Interviewer: The target is sulfopyruvate decarboxylase, with this sequence: MNWAETITQSLKDNDVSLVAYVPDISIHQVTKILQDDPYFHVVSATREEEAIGIAAGAYAVGRNAAVFMQSSGFGNCINALASLCIPCRIPIPMFINMRGEVGEFNIAQVAMGRATRPILDVLGLPYYTLDTVDRLDQQVSGALQLCYASRQPLALCLTPMLHGGKIA

The starting minibinder is: EKREVVFKDDDKTVLILLVSEDGEKYIVIIRVDKNSPDPEVIEIPLDNSDAFNYLFYGLSLLGVDPEEIYEFLN

Co-folded model of the target and the binder:
Amino acid sequence: MNWAETITQSLKDNDVSLVAYVPDISIHQVTKILQDDPYFHVVSATREEEAIGIAAGAYAVGRNAAVFMQSSGFGNCINALASLCIPCRIPIPMFINMRGEVGEFNIAQVAMGRATRPILDVLGLPYYTLDTVDRLDQQVSGALQLCYASRQPLALCLTPMLHGGKIA
Amino acid sequence: EKREVVFKDDDKTVLILLVSEDGEKYIVIIRVDKNSPDPEVIEIPLDNSDAFNYLFYGLSLLGVDPEEIYEFLN
């Protein structure tokens, strides 16, 4: 299985049946698999904070949900995380496509790419880097299990080393 | 005062309580999974307009009737 198939299978294996995302060409392989599989309820959001709200609402009605976004959009999520998910103990696994790393060609992606991990630290949220397919299924499943057991948001940071990065 | 909204799925039952006590309003969500011995409880204060707006948007997309919640708020 490639990286996208591994991530989507790990979501299914952990009963994550809803995915809210903001469109991102780097994760097109993931969104195509999700849209083609009737197990998943897939919702495209205009803004990343809306995706957080959708996932929080899903959890509230008994469904586990995940969110996909680029690091440039993570800045839009800070208030939703700080005001809703963290104080109410709503677990949201956030798959964040990390931009602004070595090989980045768009300078508009650099500032939030650099800032995403420091902001997660300030919010007290754990994050884990996914940069290889080796044991990716164990990494994703372990993070999902930790997220739901701790009832706290967490981030899974997707890197160019994982998905190729040049698919712009 | 309390107002109940019940949402049921084949494997899960979710009870949503709209609670007003001492001038504070909040939502209590109780999730019961057939495969879990303990209910999961989520308390959401309604005096935080940002938290309510994000949650309310998500709930309405998943079929919880927003009119039940709006009537309680008014």
């Amino acid at each position: 299985m490639n990286w996208a198939e591994t991530i989507t299978q790990s979501l299914k294996d952990n009963d994550v049946s809803l995915v809210a995302y903001v469109p991102d060409i780097s994760i097109h392989q993931v969104t195509k698999i999700l849209q083609d599989d009737p197990y998943f309820h897939v919702v495209s959001a205009t803004r990343e904070e809306e995706a957080i709200g959708i996932a929080a609402g899903a959890y509230a009605v008994g469904r586990n949900a995940a969110v996909f976004m680029q690091s440039s959009g993570f800045g839009n999520c800070i208030n939703a995380l700080a005001s809703l998910c963290i104080p109410c103990r709503i677990p949201i696994p956030m798959f964040i496509n990390m931009r602004g790393e070595v090989g980045e060609f768009n300078i508009a992606q650099v500032a939030m790419g650099r800032a995403t991990r420091p902001i997660l630290d300030v919010l007290g949220l754990p994050y884990y880097t996914l940069d290889t397919v080796d044991r990716l299924d164990q990494q994703v499943s372990g993070a999902l299990q930790l997220c739901y057991a701790s009832r706290q948001p967490l981030a899974l940071c997707l890197t160019p080393m994982l998905h190729g990065g040049k698919i712009a | 005062e309390k107002r109940e909204v019940v949402f049921k799925d084949d494997d899960k039952t979710v009870l949503i309580l709209l609670v007003s006590e001492d001038g504070e309003k909040y939502i209590v969500i109780i999730r019961v999974d057939k495969n879990s011995p303990d209910p999961e409880v989520i308390e959401i204060p309604l005096d935080n307009s940002d938290a309510f707006n994000y949650l309310f948007y998500g709930l309405s997309l998943l079929g919880v009737d927003p009119e039940e919640i709006y009537e309680f708020l008014n």

Designer: All structures and outcomes here are computed by a predictive model, not measured.

Interviewer: The first design makes the swap R31Y in the binder's third strand. The starting binder has no reliable placement on the target, so Arg31 has no known partners. Does this sacrifice predicted binding strength?

Designer: Yes, predicted strength drops. The tyrosine version cannot be placed reliably either, so there are no contacts to explain why. We keep the starting sequence as the current lead.

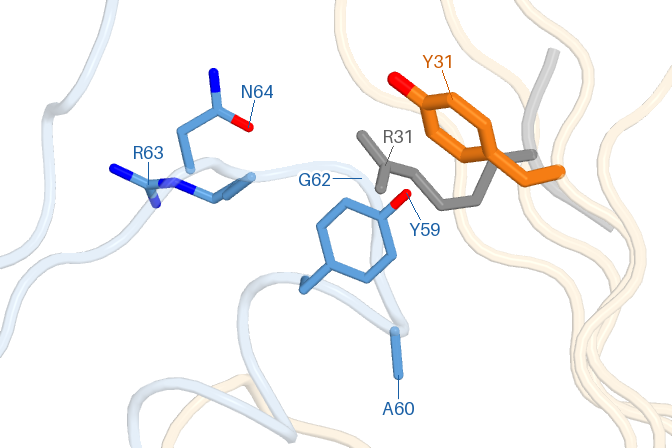
R31Y near target Tyr59, Ala60 and Asn64, with the old side chain gray, the new one orange and target residues blue. The close-ups each come from a single predicted structure, whose polar contacts are dashed; some don't hold up in repeat predictions, and the text doesn't count them.

Interviewer: Next come E40N in the fourth strand and L55F in the first helix, again with no known contacts beforehand. Is this predicted to bind more strongly or more weakly?

Designer: Neither; the prediction is about equal. Asn40 hydrogen-bonds to target Arg151, and Phe55 lies against target Ala56, Gly57, Ala60 and Leu84. Those contacts bring no clear advantage, so neither swap is kept.

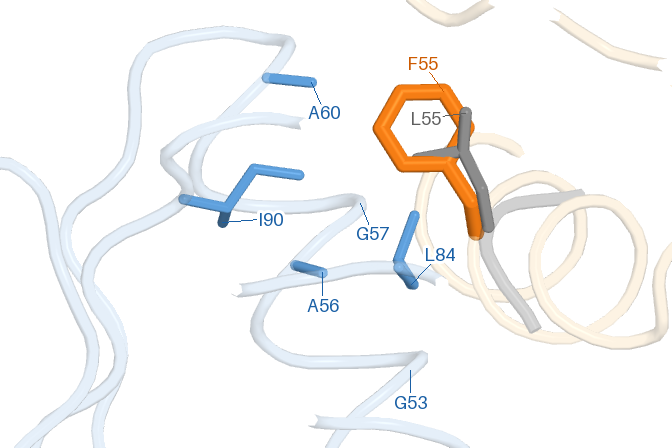
L55F with target Ala56, Gly57, Ala60 and Leu84.

Interviewer: Still from that unplaced start, do I44V in the fourth strand and L61V in the first helix tend to improve or spoil predicted binding?

Designer: They tend to improve it, and this becomes the current lead. Val44 rests against target Leu84 and Cys88, while the binder's Val61 meets target Ile54. Each swap trims a hydrophobic side chain by one carbon, which may let the surfaces fit together better, though I cannot credit either alone.

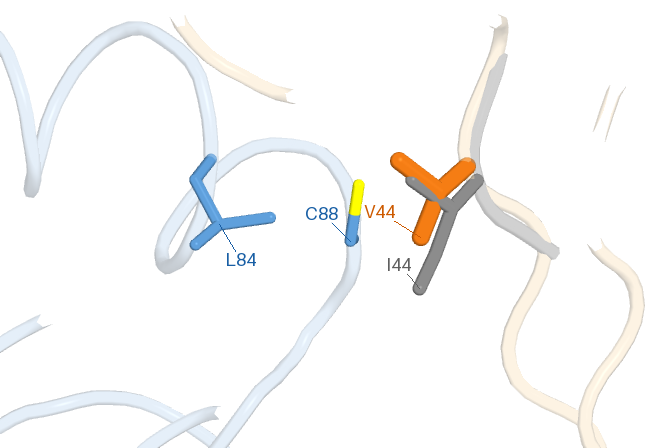
I44V with target Leu84 and Cys88.

Interviewer: Binder Ile29, in the third strand, touches target Ala60, and binder Ala51, in the first helix, touches target Leu84. True or false: I29L with A51E would boost predicted affinity.

Designer: False; it goes down, and the binder loses its reliable placement. A charged glutamate probably sits poorly against leucine, and position 29 may prefer isoleucine's branching, which suits strands. Either could be responsible, and both are dropped.

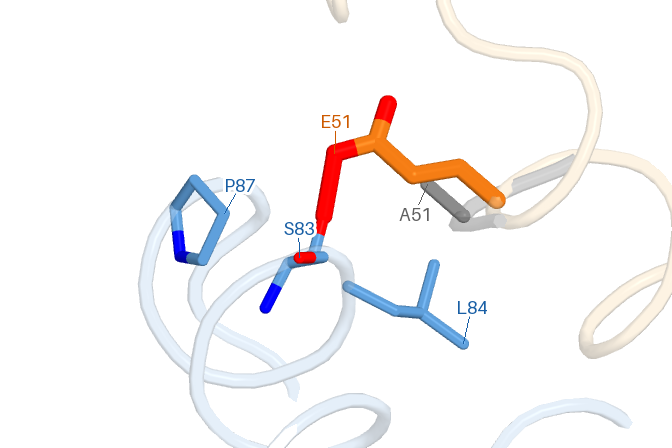
A51E with target Ser83, Leu84 and Pro87.

Interviewer: Binder Glu40 hydrogen-bonds to target Tyr59 and leans on Arg151, while binder Val44 contacts target Leu84 and Cys88. Describe the change in predicted affinity from E40N with V44L.

Designer: It holds about steady. Asn40 keeps the Tyr59 bond but leaves Arg151, and Leu44 only grazes its two partners. Meanwhile, binder Ala51 reaches target Ser83 and binder Leu55 reaches target Ala56. Gains and losses may cancel, and the current lead stays.

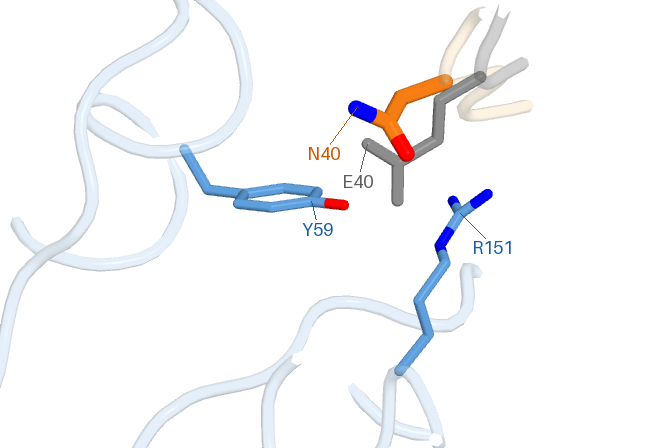
E40N with target Tyr59 and Arg151.

Interviewer: Binder Val41, in the fourth strand, hydrogen-bonds to target Arg151 through its backbone. How would modelled binding shift with V41I?

Designer: It would probably not shift. Ile41 makes the same bond, and since that uses the main chain, an extra side-chain carbon presumably matters little. Valine stays.

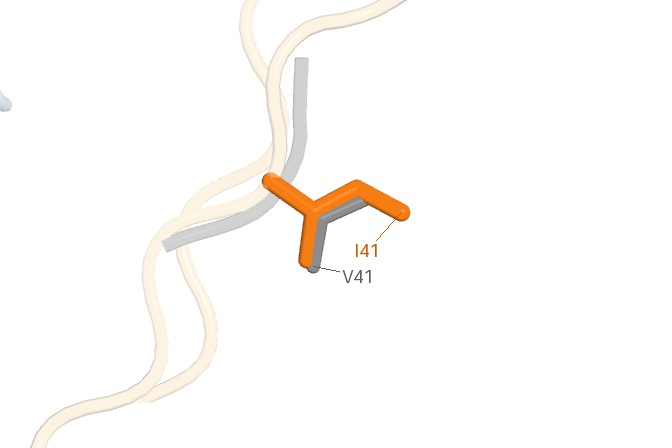
V41I, with no target residue close enough to be drawn.

Interviewer: In the binder's first helix, Tyr54 contacts target Glu49, Asn79 and Ala80, with a hydrogen bond to Asn79. Binder Leu59 touches target Gly57. Do Y54L and L59F together sacrifice predicted strength?

Designer: No, it is roughly preserved. Leu54 lacks the hydroxyl for that bond and settles against target Gly53, Ala80 and Leu84, while Phe59 covers target Gly57, Ala60 and Val61. Binder Leu62 gains target Ile54 and binder Val64 gains target Val61, but Val44 loses target Leu84. New nonpolar contact seems to offset the losses, and the pair is not kept.

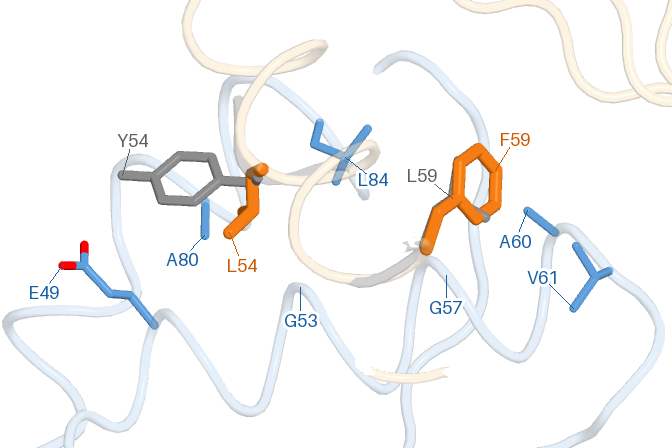
Y54L and L59F with target Glu49, Gly53, Gly57, Ala60, Val61, Ala80 and Leu84.

Interviewer: Binder Val19, in the second strand, has no consistent target partner. Binder Leu62, in the first helix, touches target Gly57 and Ala58. Does V19T with L62M give a stronger or a weaker predicted binder?

Designer: A much stronger one, which becomes the current lead. Met62 keeps both contacts and adds target Leu18 and Val61, while Thr19 still has no regular partner. Binder Thr13 replaces Val14 against target Val61, binder Leu55 gains target Ala56, and binder Leu59 leaves target Gly57. Methionine's long, flexible chain plausibly follows this hydrophobic patch better, but Thr19 could contribute through the binder's fold.

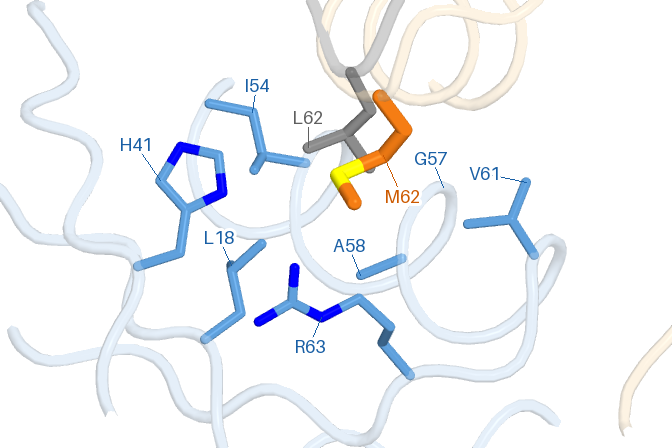
L62M with target Leu18, Ile54, Gly57, Ala58 and Val61.

Interviewer: In this lead, binder Val41 only brushes target Arg151. Does V41I now tend to improve or spoil predicted binding?

Designer: It seems to do neither. Ile41 makes a backbone hydrogen bond to Arg151, but binder Leu55 loses target Ala56. With no net benefit, we keep valine.

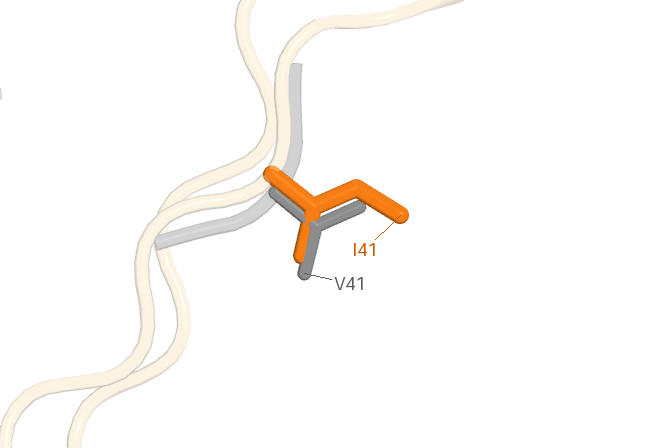
V41I, with no target residue near enough to appear.

Interviewer: Binder Val32 sits in a loop without lasting contact with the target. True or false: V32K would boost predicted affinity.

Designer: True, it goes up by a large margin, making this the current lead. Lys32 has no lasting partner either, and the only contact change is that binder Lys8 replaces Phe7 against target Val61. That does not explain so large a gain. Lysine may suit the loop better or favor this placement indirectly.

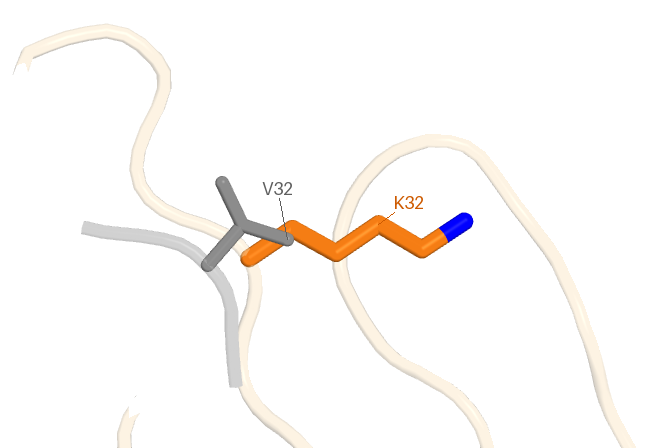
V32K, with no target residue within drawing range.

Interviewer: Binder Leu55 now rests against target Ala56 and Leu84. Describe the change in predicted affinity from L55F alone.

Designer: It falls, so leucine stays. Phe55 keeps both partners and adds target Gly57 and Ala60, but touching more residues need not mean fitting better. The rigid ring may crowd the space between the target helix and neighboring binder side chains.

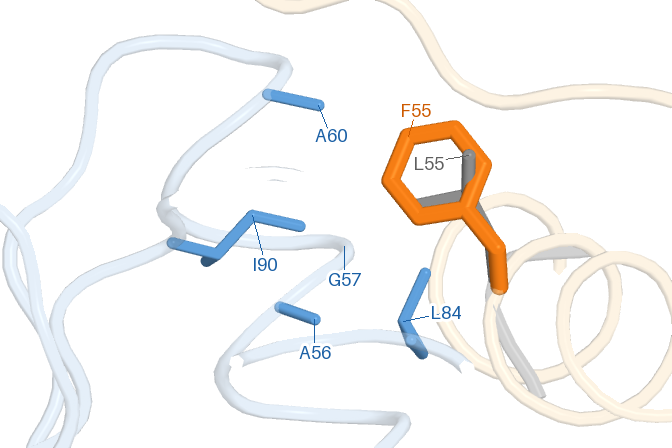
L55F with target Ala56, Gly57, Ala60, Leu84 and Ile90.

Interviewer: Binder Ile29 touches target Ala60, and Leu55 has the same partners as before. How would modelled binding shift with I29V and L55F together?

Designer: It would probably stay about level with the current lead, so neither is adopted. Val29 still meets Ala60, and Phe55 contacts target Ala56, Ala60 and Leu84. Since L55F alone does worse, the smaller valine may make room for the ring. The earlier neutral result with Phe55 also suggests that its cost depends on its surroundings.

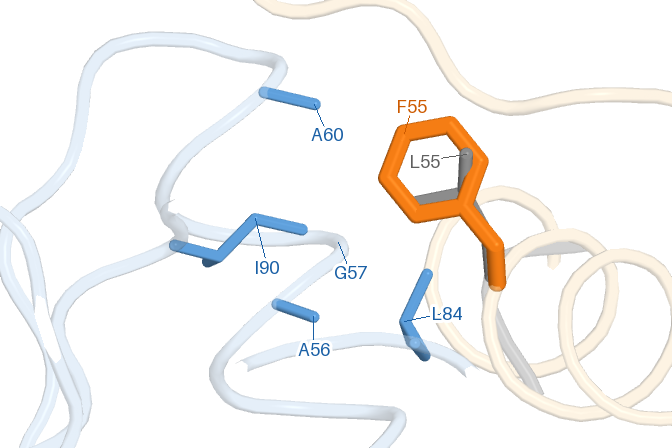
L55F with target Ala56, Gly57, Ala60, Leu84 and Ile90.

Interviewer: Binder Arg31 now lies along target Tyr59 and hydrogen-bonds both to its backbone and to target Asn64. Does R31Q sacrifice predicted strength?

Designer: Yes, a great deal, so arginine stays. Gln31 keeps both interactions with Tyr59 but loses Asn64. Binder Glu40 also loses its packing against Tyr59 and its salt bridge to target Arg151. The shorter side chain may give this cluster too little support.

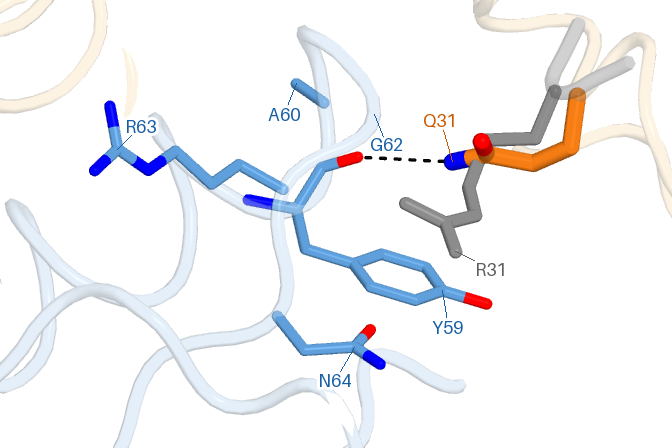
R31Q with target Tyr59, Ala60, Gly62, Arg63 and Asn64.

Interviewer: Take that same Arg31, engaging target Tyr59 and Asn64, and try R31Y. Is the predicted binder stronger or weaker than the current lead?

Designer: Neither; it is about equivalent, and is not adopted. Tyr31 keeps the packing and backbone bond with Tyr59. It also lacks the Asn64 bond, so that loss alone is unlikely to explain the glutamine result. Here Glu40 keeps its contacts, perhaps because a large, flat group supports the cluster as arginine does. Tyrosine's cost in the unplaced starting binder shows that this tolerance depends on context.

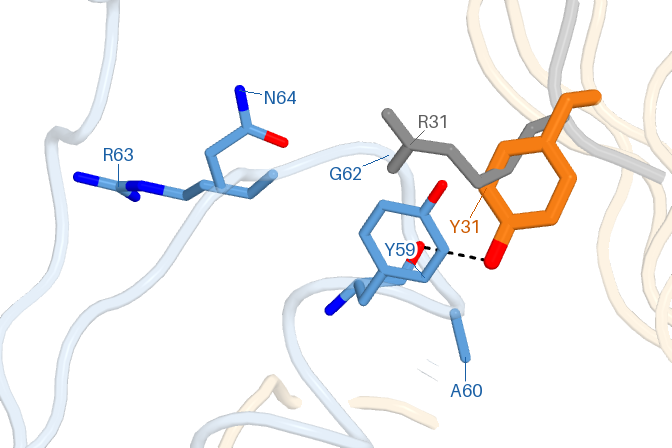
R31Y with target Tyr59, Ala60, Gly62, Arg63 and Asn64.

Interviewer: Lys12, in a binder loop, rests against target Gly62. Does K12R tend to improve or spoil predicted binding?

Designer: It seems to do neither. Arg12 keeps the contact and adds a hydrogen bond to the Gly62 backbone. Such a bond may earn little if water can satisfy the same groups. Lysine stays.

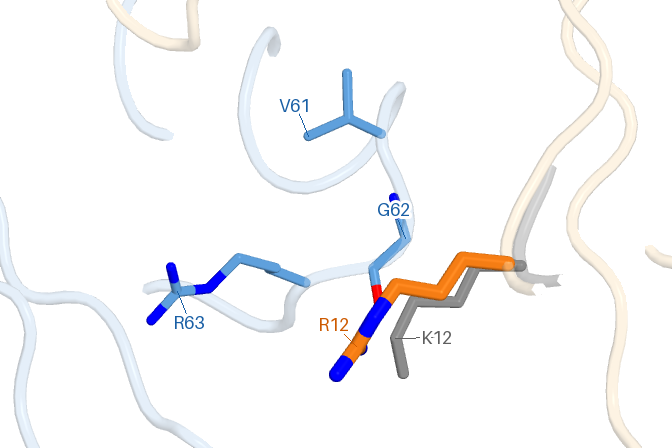
K12R with target Val61, Gly62 and Arg63.

Interviewer: Binder Glu43, in the fourth strand, only skims target Cys88. True or false: E43R would boost predicted affinity.

Designer: False; it stays level. Arg43 makes the same slight contact, so the charge here probably matters little to the target. The swap is left out.

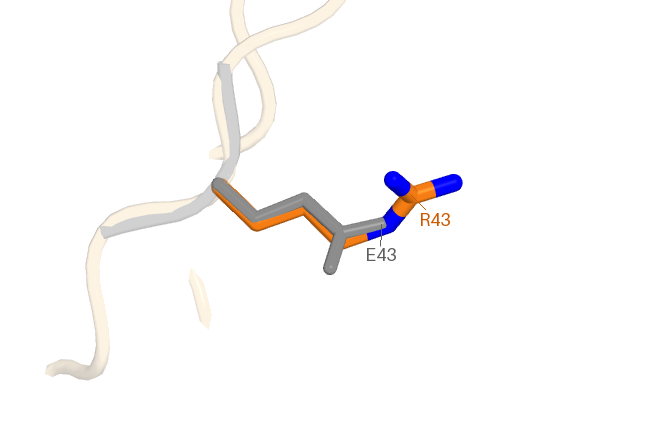
E43R, with no target residue close enough to be shown.

Interviewer: Asp33, in a binder loop, has no regular target partner. Describe the change in predicted affinity from D33H.

Designer: It holds steady, and aspartate stays. His33 finds no partner either, which fits a position outside the interface. Unlike V32K next door, this swap shows no sign of an indirect benefit.

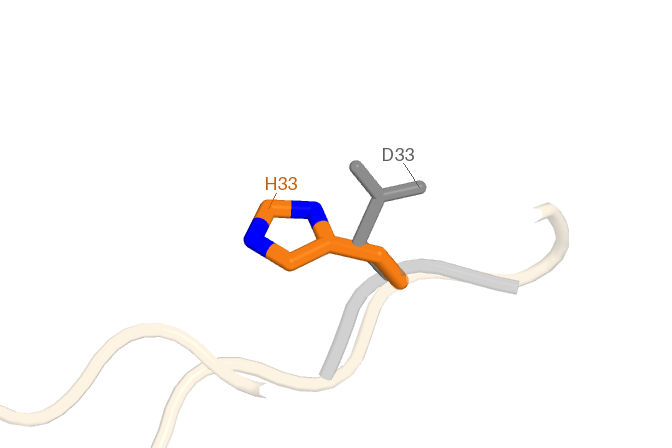
D33H, with no target residue near enough to be drawn.

Interviewer: Binder Pro45, in the fourth strand, lightly touches target Cys88. How would modelled binding shift with P45Y?

Designer: It would likely weaken, so proline stays. Tyr45 makes no consistent contact. Binder Leu15 gains target Ala60, and binder Asn48 and Ala51 reach target Ser83. However, binder Arg31 loses its bond to target Asn64, Val41 its backbone bond to target Arg151, and Val44 its contact with target Cys88. Proline's rigidity may help hold this strand in position.

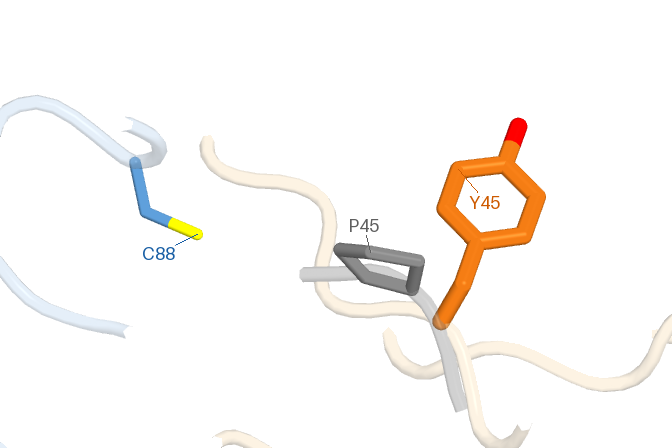
P45Y with target Cys88.

Interviewer: Which design comes out best overall?

Designer: The one carrying I44V, L61V, V19T, L62M and V32K. It is predicted to bind far better than the start, with a confidently modelled interface. Its sequence is: EKREVVFKDDDKTVLILLTSEDGEKYIVIIRKDKNSPDPEVIEVPLDNSDAFNYLFYGLSVMGVDPEEIYEFLN

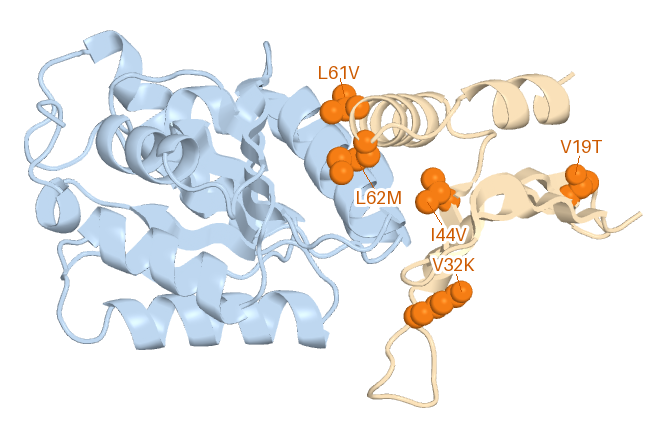
The final complex, with the target pale blue, the binder pale orange and side chains that differ from the start as orange spheres.

Interviewer: What does this target want from a binder?

Designer: The predictions favor nonpolar side chains of modest bulk against its helices. Binder Met62 spans target Leu18, Gly57, Ala58 and Val61, and binder Val61 and Tyr57 meet target Ile54. Binder Val44, Ala51 and Leu55 gather around target Leu84, while Ile29 covers target Ala60.

Polar contacts border that patch. The predictions favor a large side chain, arginine or tyrosine, at binder position 31 against target Tyr59, with Glu40 linking Tyr59 and Arg151. Binder Asp50 and Tyr54 bond to target Asn79, though the tyrosine appears replaceable. Lysine is favored at binder position 32 despite lacking a direct partner.

They argue against glutamine at binder position 31, tyrosine in place of Pro45, and phenylalanine at 55 without a compensating change. Leu29 combined with Glu51 is also disfavored. Above all, they give little reason to keep a swap merely because it adds a contact.